A binder for this site on a Nitrospiraceae nucleotidase has to satisfy two kinds of chemistry at once. One part of the surface is hydrophobic, while another is crowded with carboxylates, which are costly to strip of water unless offered a partner.

Target sequence: MPEARRRSDMRPGFAVDIDNVVAQAEREVQRIFHELTGKAWPSETYASAGGLDTSNLAPGLIEQIFDYFHERSIPTLPLVPGARRVLQQLQEDYRIVLITARRPTARPQTLAWLEEHGIPFDELHHAKDKPEVAEGIVLAVDDHPEHVSDYLEQGVRVFLMDQPWNRTFSPPGVTRVFCWDELWRMLKEPLI

Starting design, a 63-residue minibinder with three helices: DDDDDENETPAERRRRKRNLKRMAAQNPGFDKVAKELRKLFKAAGYSPSDLADALSAIFYGFG

A model of the two together, with the target as the first chain:
């Protein structure tokens, strides 16, 4: 277990998603899909359409994308602009609790990627039930509608990181942000 | 169709079912896609949790 949890750490928790919030995952998923099918990944049309072609969504294809991503892609992912800098600032006032739906088997590559990019954090959890994995969470940022809904139900202040798949998702109480600098401004106005 | 996954805790099962309900309410055409994929995933030996992950990736992106 990380040694950071043996100290009395009274900072409130800020839950932060990794994929498409800190690490740019979407373009890599699109590349894998194209490699396997010869077709473009139509994320907007899938999210909005009732005309889904299930022949391209056979279970073998989806599993191949998940396997390749977790086994091969993680070291290659670009950093989302602003994530490192804003998290460095916020770590002074918050415990930075990274919570990812990535498979537990990808933990070594995830840790290596975080270290390579200098991402500050106090905890790293692999969980799908994000609000329940750590104590004292008062703030969250995520791009996935189900996780945002879960935070809202628990009374956690949540930022929705804008993405094509969540543009029609606008529940009461959510604050949409388009980048890390906007999130920073809404929490703490920059004095510099 | 088998909604049970012997490797899921009761809490995990409740979360999975709640998320599927939310996705169905949010996304026109979800029920048709889910029905078709459920048959394929079950026949291929994938779990209900695997199916839920795939549906999430299709409608809400990888993440």
């Amino acid at each position: 277990m990380p040694e950071a949890r043996r100290r009395s750490d009274m900072r409130p928790g800020f839950a932060v998603d990794i994929d498409n919030v800190v690490a740019q995952a979407e373009r890599e998923v699109q590349r894998i899909f194209h490699e396997l099918t010869g077709k473009a990944w139509p994320s907007e049309t899938y999210a909005s359409a009732g005309g889904l072609d299930t022949s391209n969504l056979a279970p073998g294809l989806i599993e191949q994308i998940f396997d390749y991503f977790h086994e091969r892609s993680i070291p290659t992912l670009p950093l989302v602009p602003g994530a490192r800098r804003v998290l460095q600032q916020l770590q002074e006032d918050y415990r930075i609790v990274l919570i990812t739906a990535r498979r537990p088997t990808a933990r070594p590559q995830t840790l290596a990627w975080l270290e390579e990019h200098g991402i500050p954090f106090d905890e790293l959890h692999h969980a799908k039930d994000k609000p329940e994995v750590a104590e004292g969470i008062v703030l969250a940022v995520d791009d996935h509608p189900e996780h945002v809904s879960d935070y809202l139900e628990q009374g956690v202040r949540v930022f929705l990181m804008d993405q094509p798949w969540n543009r029609t998702f606008s529940p009461p109480g959510v604050t949409r942000v388009f980048c890390w600098d906007e999130l920073w401004r809404m929490l703490k106005e920059p004095l510099i | 169709d088998d909604d049970d996954d012997e490797n899921e805790t009761p809490a995990e099962r409740r979360r999975r079912k709640r998320n599927l309900k939310r996705m169905a309410a949010q996304n026109p055409g979800f029920d048709k896609v889910a029905k078709e994929l459920r048959k394929l995933f079950k026949a291929a030996g994938y779990s209900p949790s695997d199916l839920a992950d795939a549906l999430s990736a299709i409608f809400y992106g990888f993440g």

All structures and binding effects described here are computed predictions, not measurements. Each trial mutates the best design so far, called the parent sequence, and is compared with it.

At the start, the binder's first helix presents Arg15, Arg18 and Arg22 to the target's Asp129, Asp150 and Glu153. Its second helix lies against the target near Pro59. Its third helix and short tail meet the target's Ile62, Phe66, Phe69 and His144.

Trial 1 combines R22K, Y46W and D53L, and the result is a predicted regression from the parent sequence. In the parent, binder Arg22 forms salt bridges with target Asp150 and Glu153, binder Tyr46 rests on target Pro59 and Glu63, and binder Asp53 pairs with target Lys128. Leucine cannot keep that last ion pair, and lysine spans two carboxylates less easily than arginine. The variant has no reliable pose, so these remain inferences.

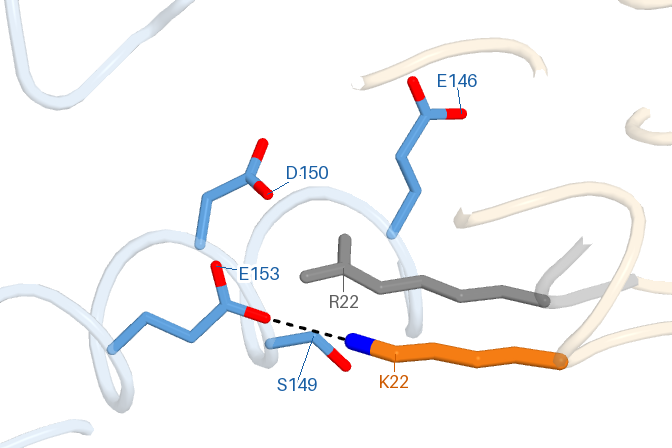
R22K near target Glu146, Asp150 and Glu153, with the old side chain gray, the new one orange and target residues blue. In every panel, a dashed line is a polar contact in that particular model; only those that persist from model to model count as bonds in the text.

In trial 2, the R22F, F59M and G61D variant shows greatly reduced predicted binding. Phenylalanine at binder position 22 cannot form either salt bridge. Binder Phe59 and Gly61 only graze the target, both near its Trp165, though glycine may give the tail a backbone shape that aspartate resists. With no dependable model of the complex, the causes cannot be separated.

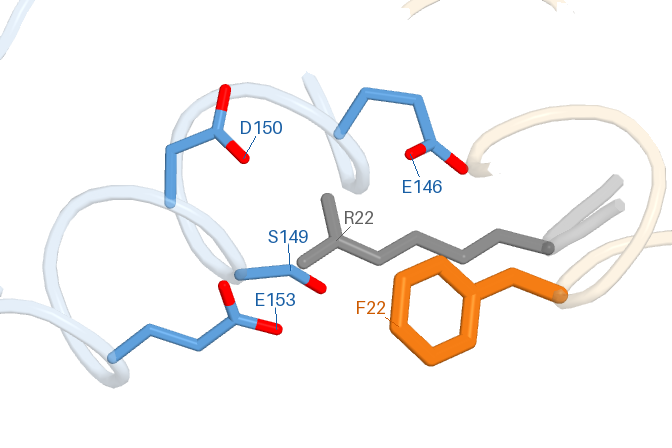
R22F, overlaid on the parent's pose, near target Glu146, Asp150 and Glu153.

Following Y60F in trial 3, the modelled complex shows essentially unchanged binding. This third-helix ring still lies against target His144 and Pro145, and its backbone keeps a hydrogen bond to target Trp165. It does lose contact with target Glu146, but the hydroxyl appears dispensable. The parent keeps tyrosine.

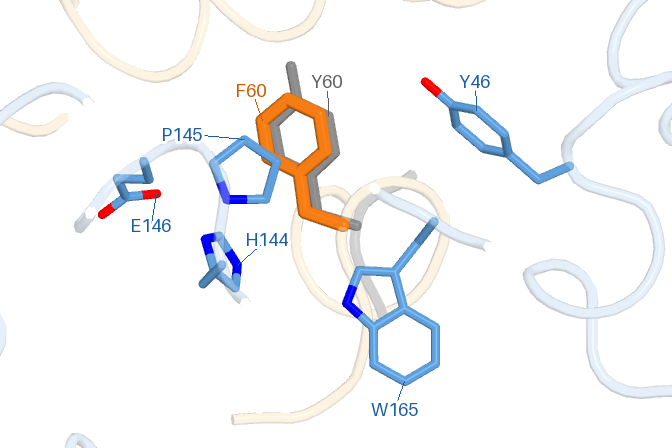
Y60F among target His144, Pro145, Glu146 and Trp165.

Trial 4 pairs N19L with F41L, and predicted binding falls below the parent's. Binder Asn19 touches target Glu146, and binder Phe41 sits on target Pro59. Leucine gives the acid no polar partner and gives the proline a smaller surface. Either change could matter, and the pose is too uncertain to tell.

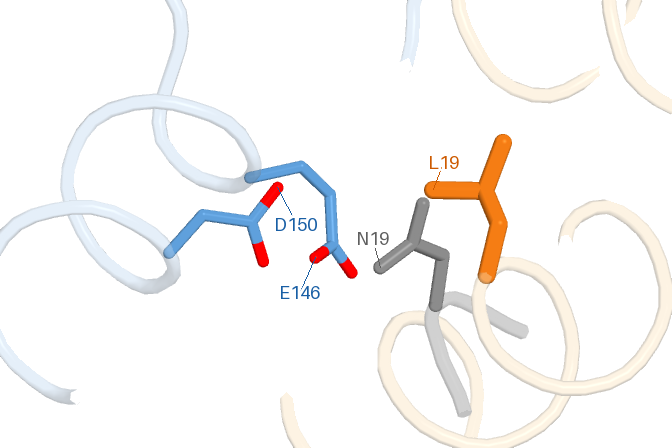
N19L beside target Glu146 and Asp150.

The R22K, L40F and F59E variant of trial 5 shows much weaker predicted binding, with no settled pose. It again alters the arginine that bridges two target acids, enlarges the binder residue resting on target Pro59, and swaps the ring of binder Phe59 for a charge. Phe59 may help support the binder's own fold, but its faint target contacts explain little.

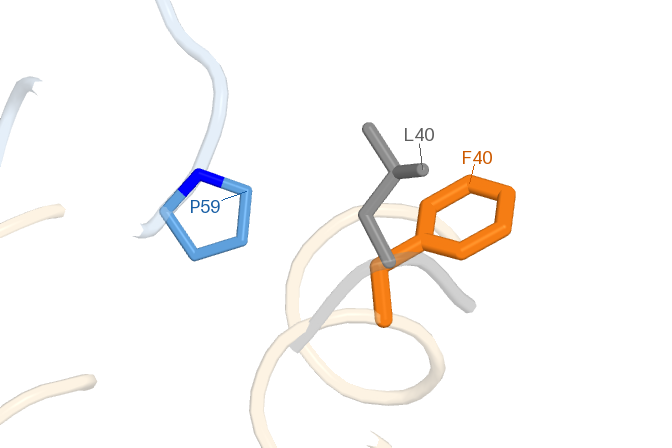
L40F, overlaid on the parent's pose, beside target Pro59.

After L40N in trial 6, modelled binding stays about the same, and the mutation is not kept. Asparagine only brushes target Pro59, where leucine sits firmly. Elsewhere, binder Arg15 trades its salt bridge with target Asp129 for a hydrogen bond to target His147. Position 40 does not seem to need a hydrophobic side chain.

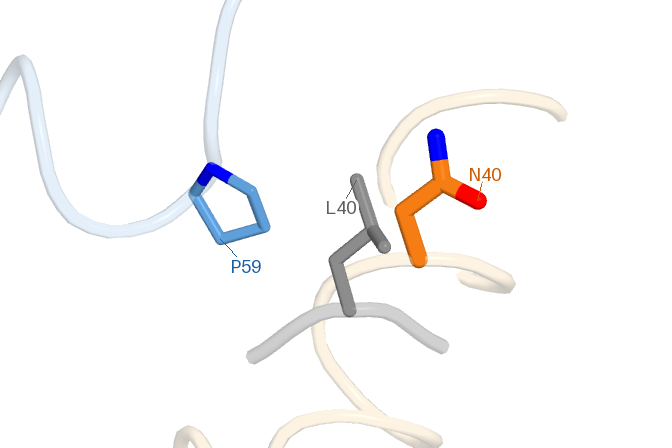
L40N beside target Pro59.

Trial 7 introduces N19R, M23N and F41E, a large predicted regression. Binder Asn19 and, more loosely, Met23 both touch target Glu146, so arginine at 19 is a reasonable charge match. Glutamate at 41, however, removes the ring from target Pro59 and may be repelled by target Glu63 nearby. No trustworthy pose emerges to test this reading.

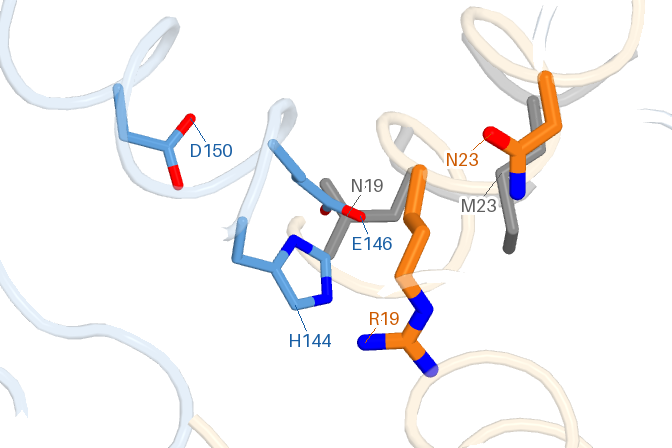
N19R and M23N near target His144, Glu146 and Asp150.

In trial 8, the R15Y, F59Y and G61D variant shows sharply reduced predicted binding and cannot be placed confidently. In the parent, binder Arg15 forms salt bridges with target Asp129 and Asp150 and donates a hydrogen bond to the backbone of target Lys128. Tyrosine cannot supply that charge, a plausible cost, although the changes at binder positions 59 and 61 may contribute.

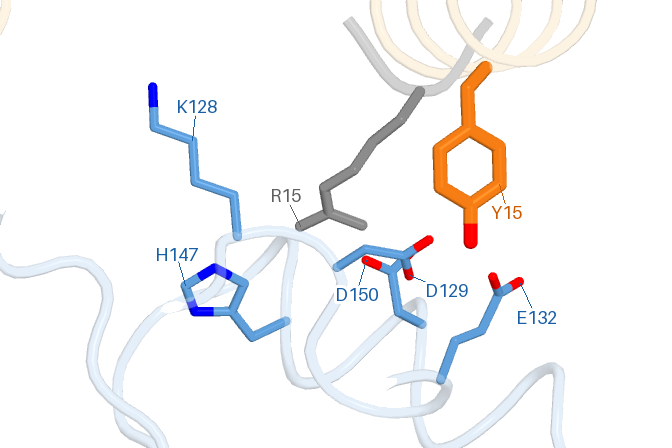
R15Y, overlaid on the parent's pose, near target Lys128, Asp129 and Asp150.

Following R15W, R22F and F59K in trial 9, the modelled complex shows severely impaired binding. Two binder arginines become aromatic residues, giving up their ion pairs with target Asp129, Asp150 and Glu153, while position 59 loses its ring. The pose is unresolved, but large neutral rings are likely to be poor partners for this acidic patch.

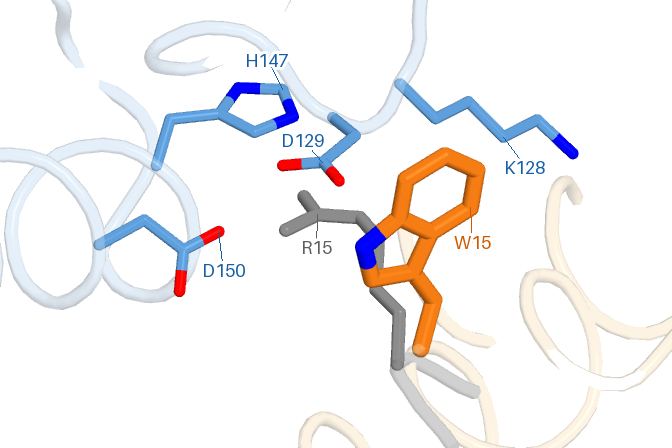
R15W, overlaid on the parent's pose, near target Asp129, His147 and Asp150.

Trial 10 makes the single mutation A54L, a predicted step down from the parent sequence. Binder Ala54, on the third helix, puts its methyl group against target Ile62. Leucine suits that neighbor chemically, yet the complex loses its well-defined pose. The likely reason is lack of room between the two helices.

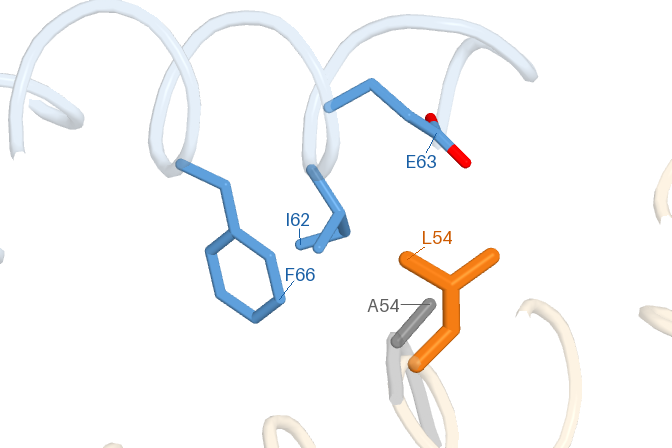
A54L next to target Ile62, Glu63 and Phe66.

The F41Y variant of trial 11 shows improved predicted binding. The binder's ring shifts its contact from target Pro59 to target Glu63, which it now both leans on and hydrogen bonds. Tyrosine keeps the aromatic surface and adds a donor for the carboxylate, which probably explains the gain. F41Y enters the parent sequence.

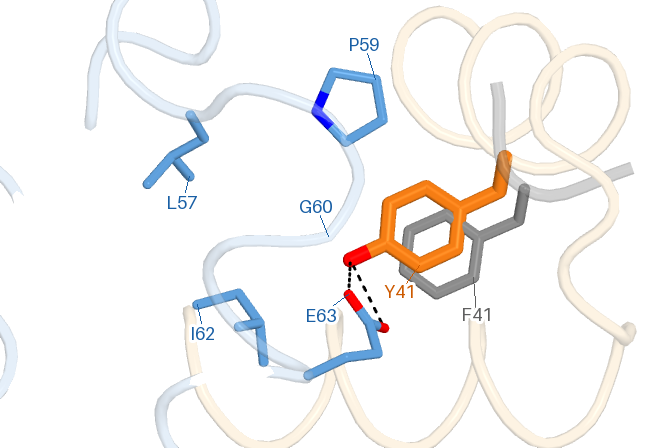
F41Y near target Pro59, Ile62 and Glu63.

With G63V in trial 12, the modelled complex shows stronger binding. The binder's terminal glycine hardly reaches the target, making only a glancing contact with its Ala101. Valine settles against target Asp19 and Phe69, apparently filling space that glycine leaves empty. This mutation is carried forward too.

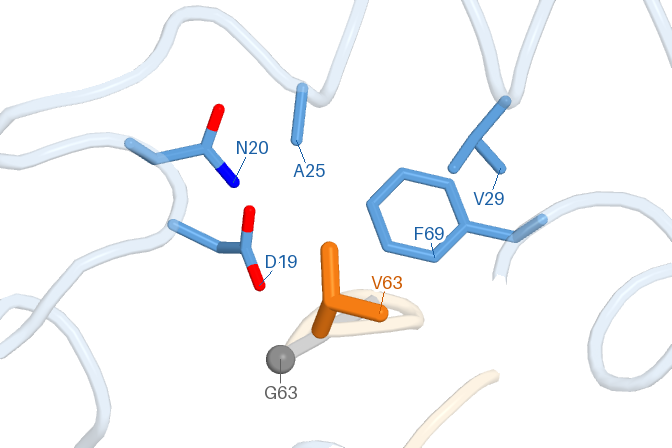
G63V near target Asp19, Val29 and Phe69.

Trial 13 combines N19K, A52F and I58V, a predicted improvement on the parent sequence. Binder Lys19 keeps asparagine's contact with target Glu146 and adds salt bridges to target Asp129 and Asp150. Binder Arg15 meanwhile pairs with Asp129 but lets go of target Asp150 and Lys128. Binder Val58 retains isoleucine's contact with target Leu52 while losing target Leu57 and Ile62, and binder position 52 has no lasting target contact before or after.

The lysine is an appealing explanation, but it is not tested alone, and arginine here belongs to a much weaker predicted variant in trial 7. All three mutations are kept.

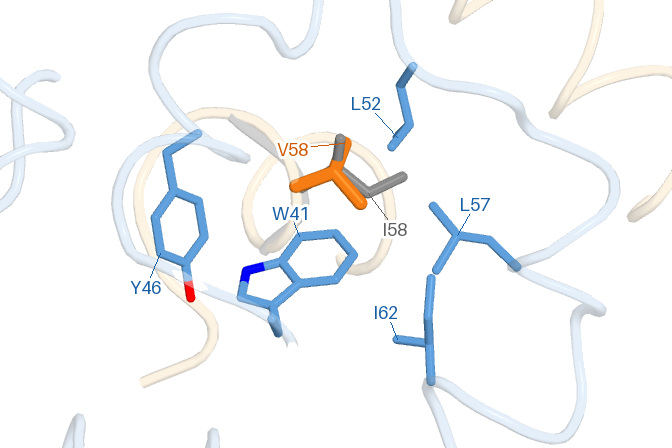
I58V near target Leu52, Leu57 and Ile62.

In trial 14, the L40E and Y46K variant shows improved predicted binding. Binder Glu40 stays on target Pro59 and adds a hydrogen bond to the backbone of target Gly60, consistent with this position tolerating polar residues. Binder Lys46 only skims target Glu63, giving up tyrosine's packing without forming a salt bridge. Elsewhere, binder Lys19 and Ser49 gain hydrogen bonds to target Lys128, and the second helix loses its contacts with target Thr54. The gain cannot be assigned to either mutation, and both join the parent sequence.

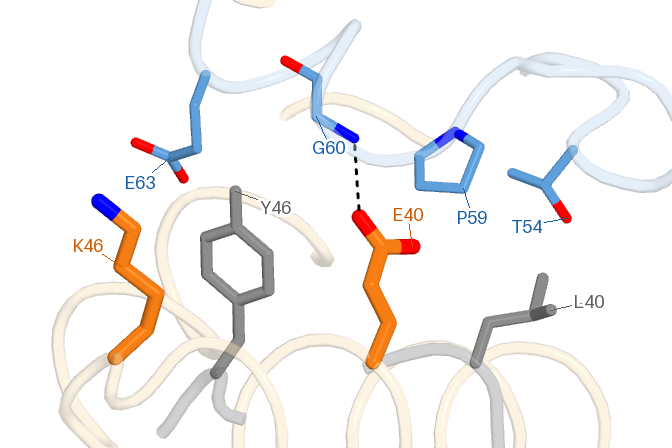
L40E and Y46K near target Pro59, Gly60 and Glu63.

Following Y41G, A54M and A57I in trial 15, the modelled complex shows greatly impaired binding. Glycine at binder position 41 loses both the hydrogen bond and the packing with target Glu63. The larger residues touch more of the target than the alanines do: binder Met54 adds Glu63, and binder Ile57 adds Ile62 and a backbone hydrogen bond to target Tyr46. However, binder Lys19 and Tyr60 slip off target Glu146, and binder Lys46 comes close to the like charge of target Arg103. The extra bulk may displace the binder, echoing A54L, though the missing tyrosine could matter as much.

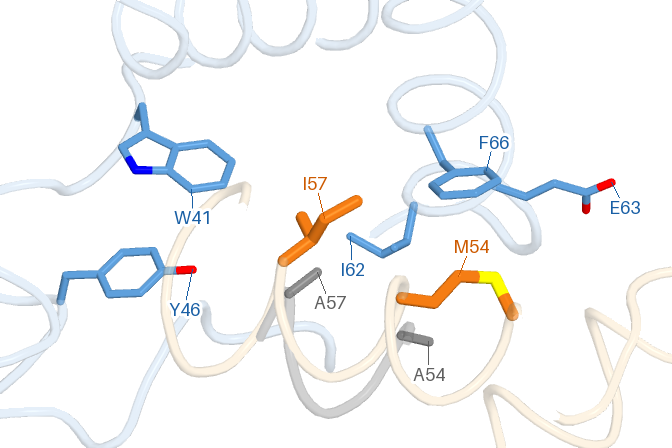
A57I and A54M near target Ile62, Glu63 and Phe66.

The best design is the one from trial 14, carrying N19K, L40E, F41Y, Y46K, A52F, I58V and G63V. It is predicted to bind far better than the starting design, and its interface is modelled with confidence.

Final sequence: DDDDDENETPAERRRRKRKLKRMAAQNPGFDKVAKELRKEYKAAGKSPSDLFDALSAVFYGFV

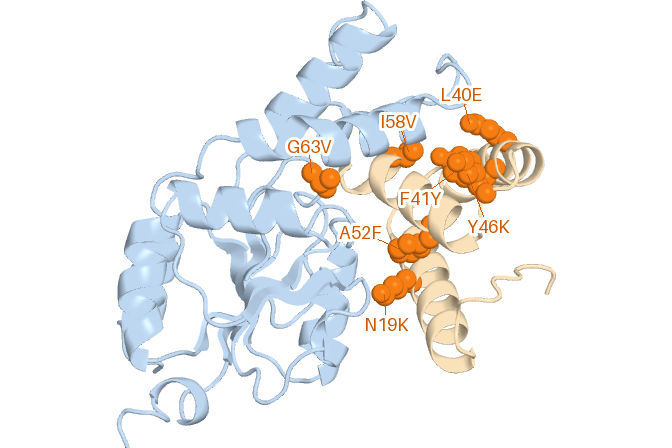
The final complex, with the target pale blue, the binder pale orange and side chains that differ from the start as orange spheres.

For the target's acidic patch of Asp129, Glu146, Asp150 and Glu153, the predictions favor positive charge along the binder's first helix: Arg15, Arg18, Lys19 and Arg22. Every variant that replaces Arg15 or Arg22 fares worse, although always alongside other mutations. Binder Asp53 supplies the opposite charge for target Lys128.

On the second helix, the predictions favor tyrosine at 41, a ring with a donor for target Glu63, while position 40 accepts polar side chains. On the third, they favor small residues at 54 and, less certainly, 57, against target Ile62 and Phe66. They also support a hydrophobic residue at 58 for target Leu52, and either tyrosine or phenylalanine at 60 against target His144 and Pro145. In the tail, binder Phe62 sits among target Val29, Ile65 and Phe66, though it is never varied, and valine at 63 is preferred to glycine beside target Phe69.

The predictions argue against aromatic replacements for the first-helix arginines, added bulk at 54 and loss of the ring at 41. Binder Phe59 and Gly61 also deserve caution: they contact the target only lightly, yet every combination that alters them is predicted to bind far worse.